# Nanobody variants against a Thermoplasmata sterol binding protein

The target is a sterol binding protein from Thermoplasmata, possibly a single domain of it. The site is mostly helical, with a short piece of strand and nearby loops, and mixes hydrophobic side chains with arginines and lysines.

Target sequence: MTMEEQLRGLIDKFNKKMAEDEKMRDEVKHLTKTVNIDLDTEKYSFKLENAEIFDFSCTALNEADVVITSTPENLQKLLDKELRPMRAYLTKKITIKGKIQDLMFLKKFF

Starting nanobody: QVQLQESGGGLVQAGGSLRLSCTYSGQIPNILALGWFRQAPGKERETVATIEVKTGLTQYADAVKGRFTISRDNAKDTVYLEMNSLKPEDTAVYYCASLTVDDDDGVSWNWGQGTQVTVSS

Predicted complex (target, then binder):
Amino acid sequence: MTMEEQLRGLIDKFNKKMAEDEKMRDEVKHLTKTVNIDLDTEKYSFKLENAEIFDFSCTALNEADVVITSTPENLQKLLDKELRPMRAYLTKKITIKGKIQDLMFLKKFF
Amino acid sequence: QVQLQESGGGLVQAGGSLRLSCTYSGQIPNILALGWFRQAPGKERETVATIEVKTGLTQYADAVKGRFTISRDNAKDTVYLEMNSLKPEDTAVYYCASLTVDDDDGVSWNWGQGTQVTVSS
């Protein structure tokens, strides 16, 4: 059941990576975004600012700068490294409503 | 991979207009975005305009907003840069570029050969 626990794990991993890697941090520190993740039956949200993710919630924001849409099955495959982020985007197993730099965030997040 | 071929550069008077064209071929489904970059003598290459393939969303450098327009013709596999109200400081080699995904999920820009645009006063 819980994409919540796995998403919190990814967020922790992302935040640690940004704290430890100045080059990666510099690549995303300019982004200030609200993010919704829509997995059909499960909805999540968080904020990204200064290369840090915070305010994770198990609800969607009414409006978000970035909307990532997928399924729990495809998200699980991304987490398990069975599906690559950019390939998933190209084959529509994950869709993103946002700007091109948000695709680079996707690659770093997963 | 993706091949890019620019055309349309040349010499133009200040205040004039040019339209650059770039045909792209090869692994087209792997293209995330197309764009135009430029490099003036003694300067680093800089972004001019980009267009996202799936959304059509465009972005422009501040120096060209309102004067340049990027567009795409999917039937001809061609991306354009319409340049109006040209200034001498727009003088540069203009490069067509594609942001592509490789077999290892890597993402990088690929460049064309460049076309010279010279704006005289």
């Amino acid at each position: 059941m819980t994409m919540e626990e796995q998403l919190r794990g990814l967020i922790d991993k992302f935040n640690k990576k940004m704290a430890e890697d100045e080059k990666m941090r510099d690549e995303v520190k300019h982004l200030t975004k609200t993010v919704n993740i829509d997995l059909d039956t499960e909805k999540y949200s968080f904020k990204l600012e200064n290369a840090e993710i915070f305010d994770f919630s198990c609800t969607a924001l009414n409006e978000a700068d970035v909307v990532i849409t997928s399924t729990p099955e495809n998200l699980q495959k991304l987490l398990d490294k069975e599906l690559r982020p950019m390939r998933a985007y190209l084959t529509k197993k994950i869709t993103i409503k946002g700007k091109i730099q948000d695709l680079m965030f996707l690659k770093k997040f997963f | 991979q993706v091949q890019l071929q620019e055309s349309g550069g040349g010499l133009v008077q200040a205040g004039g207009s040019l339209r650059l064209s770039c045909t792209y071929s090869g692994q087209i489904p792997n293209i995330l975005a197309l764009g135009w970059f430029r490099q003036a003598p003694g300067k680093e290459r800089e972004t001019v305009a980009t267009i996202e393939v799936k959304t059509g969303l465009t972005q422009y450098a501040d120096a060209v907003k309102g004067r340049f327009t990027i567009s795409r013709d999917n039937a001809k596999d061609t991306v354009y840069l319409e340049m109006n109200s040209l200034k001498p400081e727009d003088t540069a080699v203009y490069y067509c570029a594609s942001l592509t995904v490789d077999d290892d999920d890597g993402v990088s820009w690929n460049w064309g050969q460049g076309t010279q645009v010279t704006v005289s006063s």

All structures and outcomes here come from computation, and no affinity has been measured. Numbering is sequential along each chain, without an antibody numbering scheme. Changes are always in the binder. Each variant is made from and compared with the parent sequence, meaning the best design so far.

## The CDR loops around target M86 and Y89

Assuming the binder acquires L32Y, D102E and V107G, the complex is predicted to be far less stable. In the parent, CDR1's L32 rests on target Y89, while in CDR3 the D102 backbone hydrogen-bonds to target R87 and V107 covers target M86 and M104. The variant has no reliable pose, so the cause cannot be assigned.

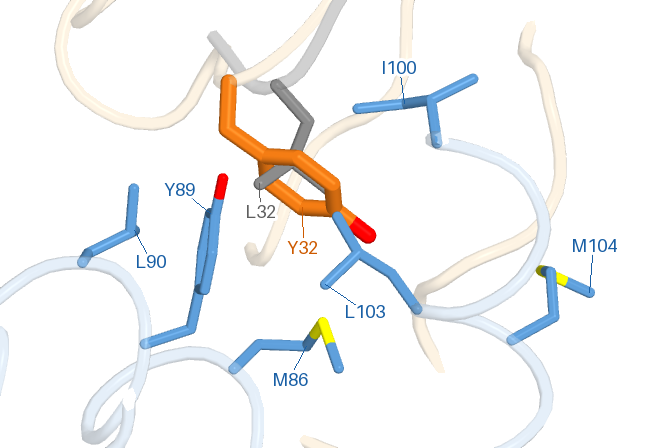
L32Y near target M86, Y89 and L90, with the old side chain gray, the new one orange and target residues blue. Dashes in these pictures mark polar contacts in a single prediction; the discussion ignores those that don't recur across predictions.

G106E leaves predicted binding essentially unchanged. This CDR3 glycine only grazes target K107, and glutamate forms a salt bridge with it. An exposed ion pair may barely repay the cost of shedding water. The parent stays.

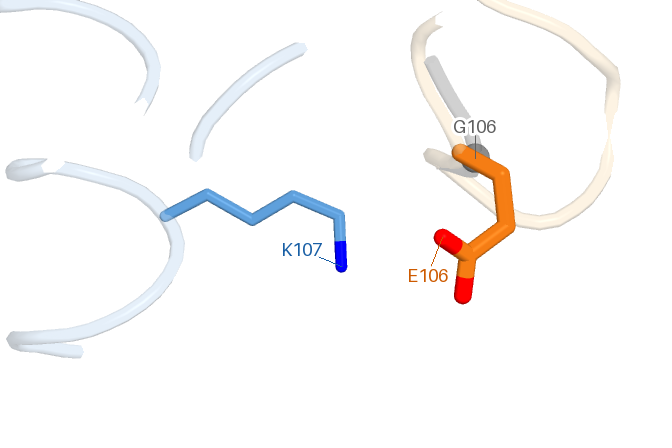
G106E beside target K107.

Relative to the parent sequence, E52F with L99V makes an equivalent binder in the model. In CDR2, phenylalanine gives up a hydrogen bond to the target I100 backbone but lies against target Y89, K99, I100 and L103. CDR3's V99 also sits closer to target I100. The extra packing may only offset the lost bond, and neither change is kept.

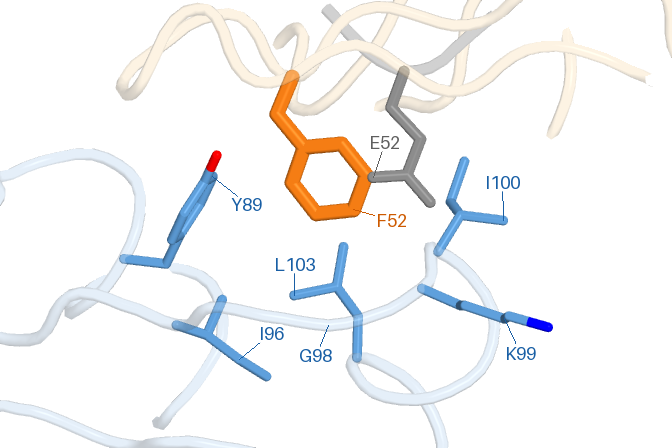
E52F among target Y89, K99, I100 and L103.

The K54L variant looks like a better binder than the parent in the prediction. CDR2's K54 lies on target Y89 but puts a positive charge near target K92. Leucine contacts both, and binder L32 now also reaches target L90. Removing repulsion while keeping nonpolar contact probably explains the gain. This becomes the parent sequence.

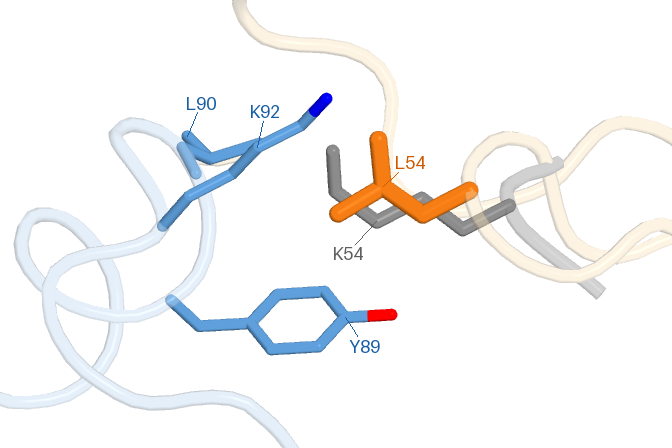
K54L beside target Y89, L90 and K92.

The V107P variant seems, by computation, to bind far less strongly than the parent. Valine covers target M86 and M104, whereas the proline variant finds no dependable pose. Proline restricts the backbone, which may not suit CDR3 in this particular sequence.

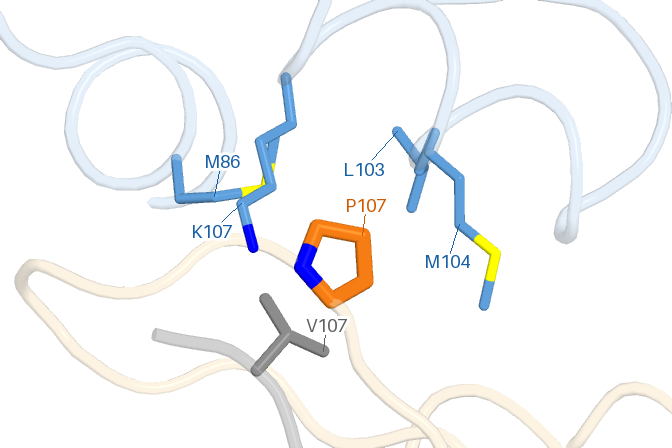
V107P near target M86, L103, M104 and K107.

With L54I, D102G and D105A, the predicted interaction loses much of its strength, and no pose is convincing. The parent's L54 touches target Y89 and K92, and its D102 only brushes target R87. Its D105 lies against target R84 and M86 and hydrogen-bonds to the target M86 and R87 backbone. Alanine cannot make those side-chain bonds, a plausible but unisolated cause.

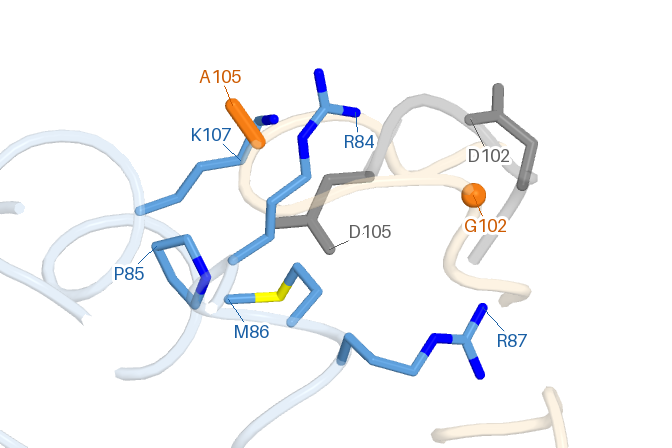
D105A and D102G, laid onto the earlier design's pose, near target R84, M86, R87 and K107.

## CDR1 and CDR2 along target Y89 and I100

If the binder takes A33Q, T50F and E52S, the complex is expected to be about as stable as before. Binder Q33 touches target I100 as alanine does, F50 finds no lasting partner, and S52 loses glutamate's contacts with I100. Binder V107 also leaves target M104, and D104 loses its backbone bond to target R84. The contacts do not explain why these losses cost so little. The parent stays.

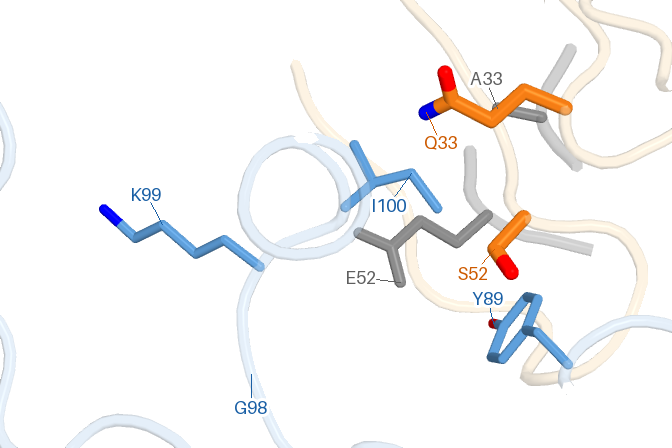
E52S and A33Q near target Y89, G98, K99 and I100.

Together, I31V, E52Y and Q59R weaken predicted binding. Binder position 31 stays marginal. Y52 touches target I100 without the backbone hydrogen bond, and R59 has no stable contact, perhaps because it brings positive charge toward target K99. Binder A33 and V107 also lose hold of target I100 and M104, respectively.

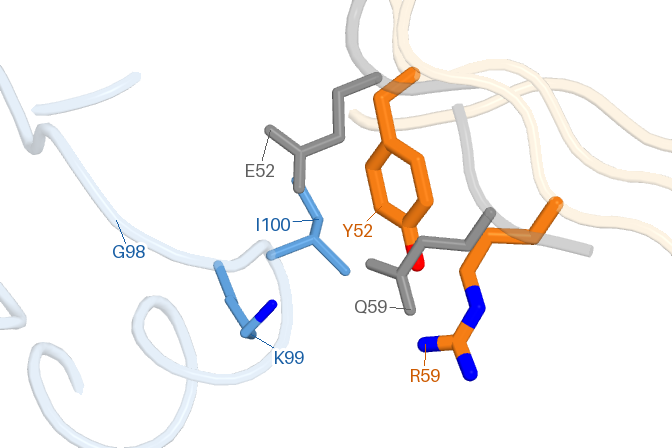
E52Y and Q59R near target G98, K99 and I100.

Compared with the parent, P29S gives an equivalent predicted binder and is not kept. Proline and serine both merely skim target L90, suggesting that this CDR1 position contributes little directly.

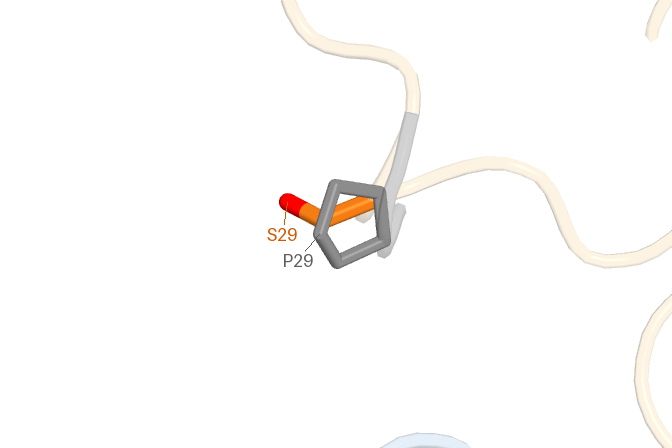
P29S, with no target residue close enough to be drawn.

The variant with N30S and L54P looks like a worse binder in the model. Serine loses binder N30's hydrogen bond to target R87. P54 stays on target Y89 and makes a backbone hydrogen bond with target K92, while binder E52 trades its bond to the target I100 backbone for one to Y89. The new bonds apparently do not compensate.

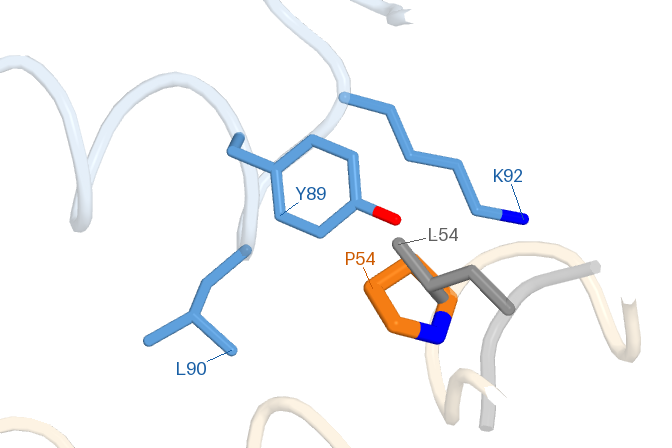
L54P beside target Y89, L90 and K92.

The variant with N30D, E52Q and G106P is predicted to bind about as strongly as the parent. Binder D30 turns the hydrogen bond with target R87 into a salt bridge, and P106 remains peripheral. Q52 bonds to target Y89 and the G98 backbone, while binder Q59 takes over the target I100 backbone. Binder D105, however, loses its bond to target R87. Gains and losses may cancel, and the parent stays.

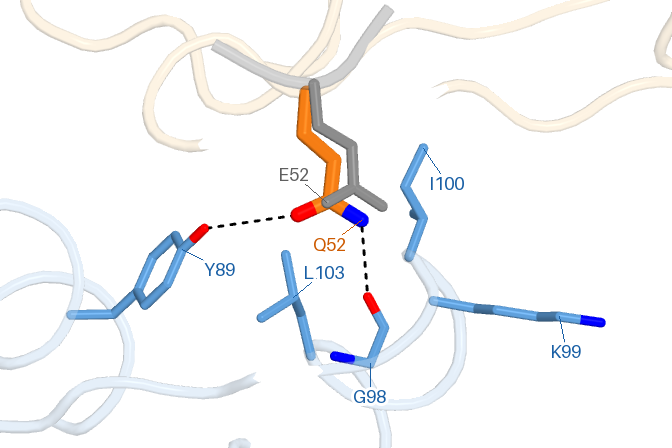
E52Q among target Y89, G98, K99 and I100.

With P29S and L57E, the modelled interaction keeps roughly the parent's strength. Binder S29 again just skims target L90. CDR2's E57 could in principle pair with target K99, but it only grazes target G98. Neither change is carried forward.

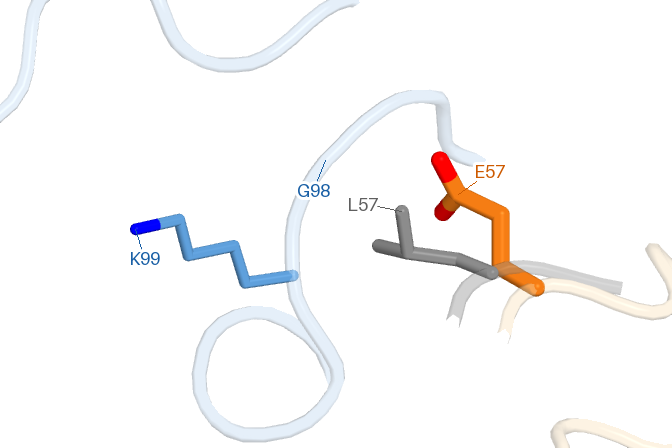
L57E near target G98 and K99.

Assuming the binder acquires P29D, L32I and D103V, the complex is predicted to be less stable. I32 adds target L103 to leucine's contacts with target Y89 and L90, while binder positions 29 and 103 stay marginal. Binder E52 loses its bond to the target I100 backbone, but other variants tolerate that, so the cause is unclear.

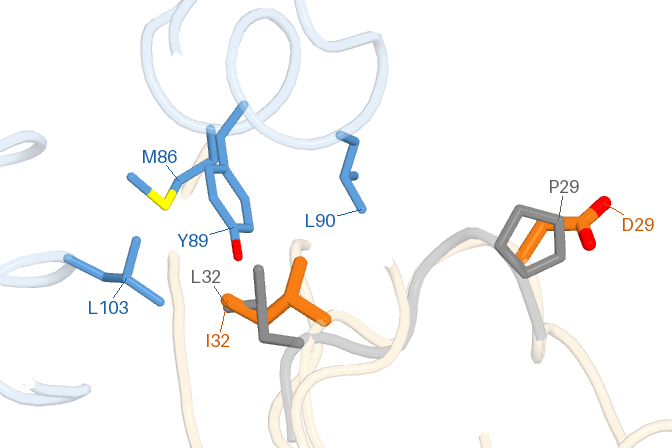
L32I and P29D, with target M86, Y89, L90 and L103.

## CDR3 and its neighbors, from target R84 to K107

The combination of P29S, D104F and G106E strengthens predicted binding, and all three enter the parent sequence. Binder E106 forms the salt bridge with target K107, F104 keeps aspartate's backbone hydrogen bond to target R84, and S29 stays peripheral. Binder A33 slips off target I100. P29S and G106E were each neutral alone, and D104F adds no contact, so no single change earns the credit.

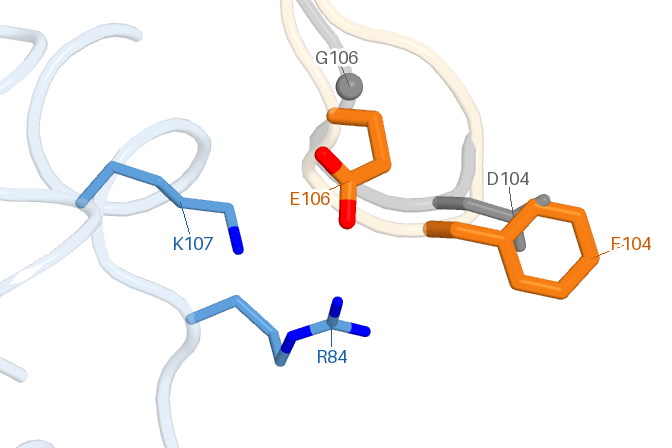
D104F and G106E beside target R84 and K107.

Relative to the new parent, T55D with D105R makes a far poorer predicted binder, with no reliable pose. CDR2's T55 hardly reaches target Y89, whereas binder D105 accepts hydrogen bonds from the target M86 and R87 backbone. Arginine cannot take that role and brings positive charge near target R84 and R87. It is the likelier cause, though T55D is not excluded.

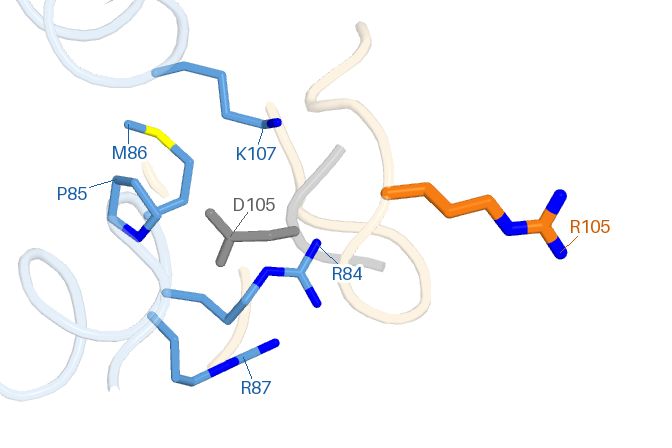
D105R, laid onto the earlier design's pose, near target R84, M86, R87 and K107.

The variant with E52Q and V107P looks like a better binder in the prediction and becomes the parent. Glutamine stays against target I100 and moves its hydrogen bond to the target G98 backbone. Binder A33 and T50 now contact target I100, and Q59 contacts target K99. P107 covers target M86 and M104 as valine does. V107P alone fared very badly earlier, so its effect appears to depend on context, perhaps Q52 or the altered CDR3.

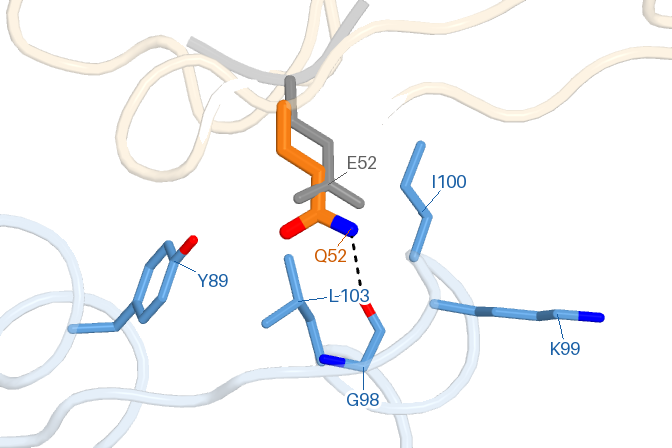
E52Q beside target Y89, G98, K99, I100 and L103.

The variant with I31L, A33D and D102E seems, in the model, to bind far less strongly than the parent. Binder L31 remains marginal, and E102 loses the backbone bond to target R87. D33 presses a charge against hydrophobic target I100, while binder Q52 and Q59 lose their contacts with that residue. Either the misplaced charge or the CDR3 disturbance could be responsible.

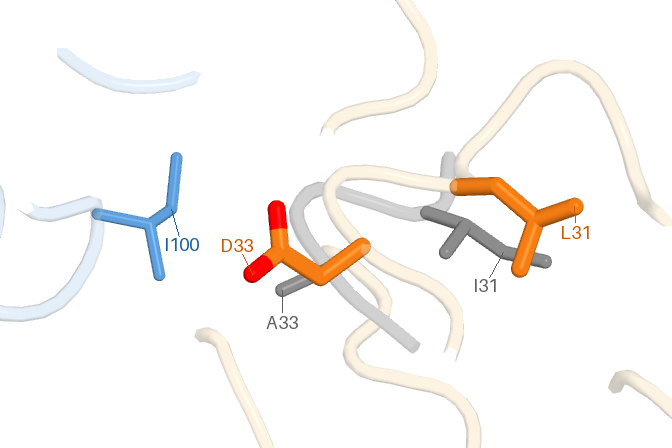
A33D and I31L, with target I100.

With Q52W, the predicted interaction loses a great deal of strength against the parent. Tryptophan still bonds to the target G98 backbone and spreads over target Y89, K99, I100 and L103, but binder P107 comes away from target M104. The large ring may shift the binder's seating, so more local contact need not help.

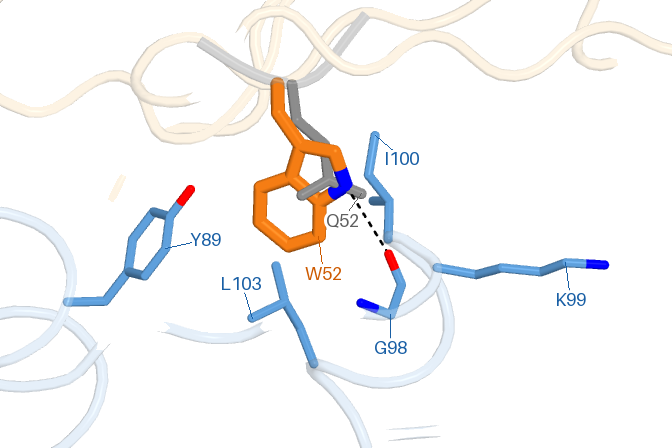
Q52W among target Y89, G98, K99, I100 and L103.

If the binder takes F104D, the complex is expected to be about as stable as before. In this parent, phenylalanine only brushes target R84 and K107, and aspartate restores the backbone bond to R84. The aromatic ring seems dispensable here, though the parent is retained.

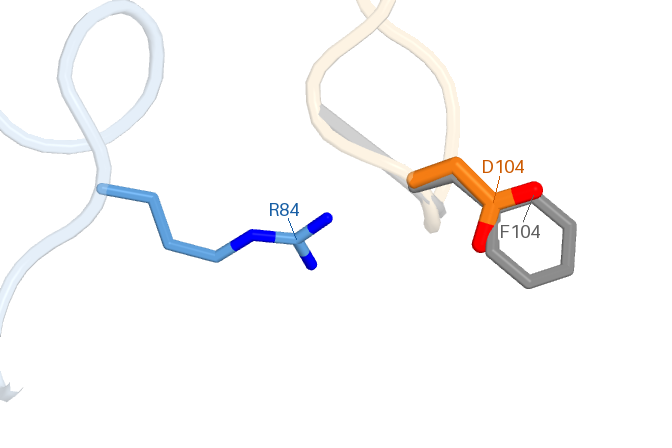
F104D beside target R84.

## What the target wants from a binder

The best design carries P29S, E52Q, K54L, D104F, G106E and V107P. It has a confidently modelled interface and is predicted to bind far better than the start.

Final sequence: QVQLQESGGGLVQAGGSLRLSCTYSGQISNILALGWFRQAPGKERETVATIQVLTGLTQYADAVKGRFTISRDNAKDTVYLEMNSLKPEDTAVYYCASLTVDDFDEPSWNWGQGTQVTVSS

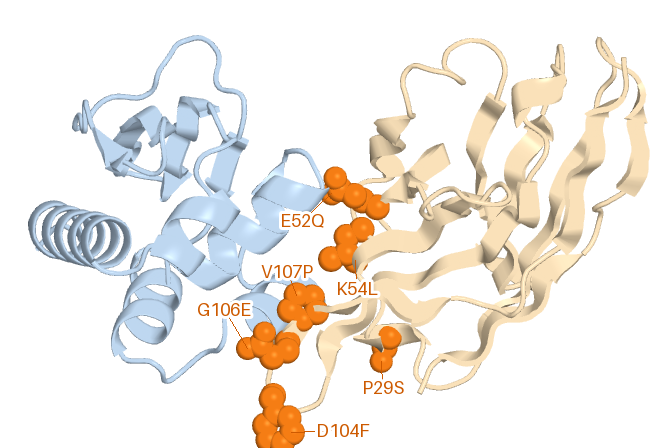
The whole final complex, target pale blue and binder pale orange, with side chains that differ from the start as orange spheres.

The predictions favor nonpolar cover for the target's hydrophobic patch. Binder L32 and L54 meet target Y89 and L90, binder V101 meets target M86 and L90, and binder P107 meets target M86 and M104. Proline there is favored only in the later context. Binder A33, T50, Q52 and W109 surround target I100.

Polar groups appear to position this surface. Binder D105 bonds to the target M86 and R87 backbone and, like E106, pairs with target K107. Binder N30 and the D102 backbone hold target R87, and binder Q52 and Q59 bond to the target G98 and I100 backbone. Every variant replacing D102 or D105 is predicted to be far worse, although each carries other changes.

The predictions disfavor lysine at binder position 54, near target K92, and tryptophan at binder position 52. Less certainly, they disfavor a charge against target I100 and added arginines facing this basic site. Binder positions 29 and 104 appear more tolerant, and an extra salt bridge or wider packing does not by itself ensure a predicted gain.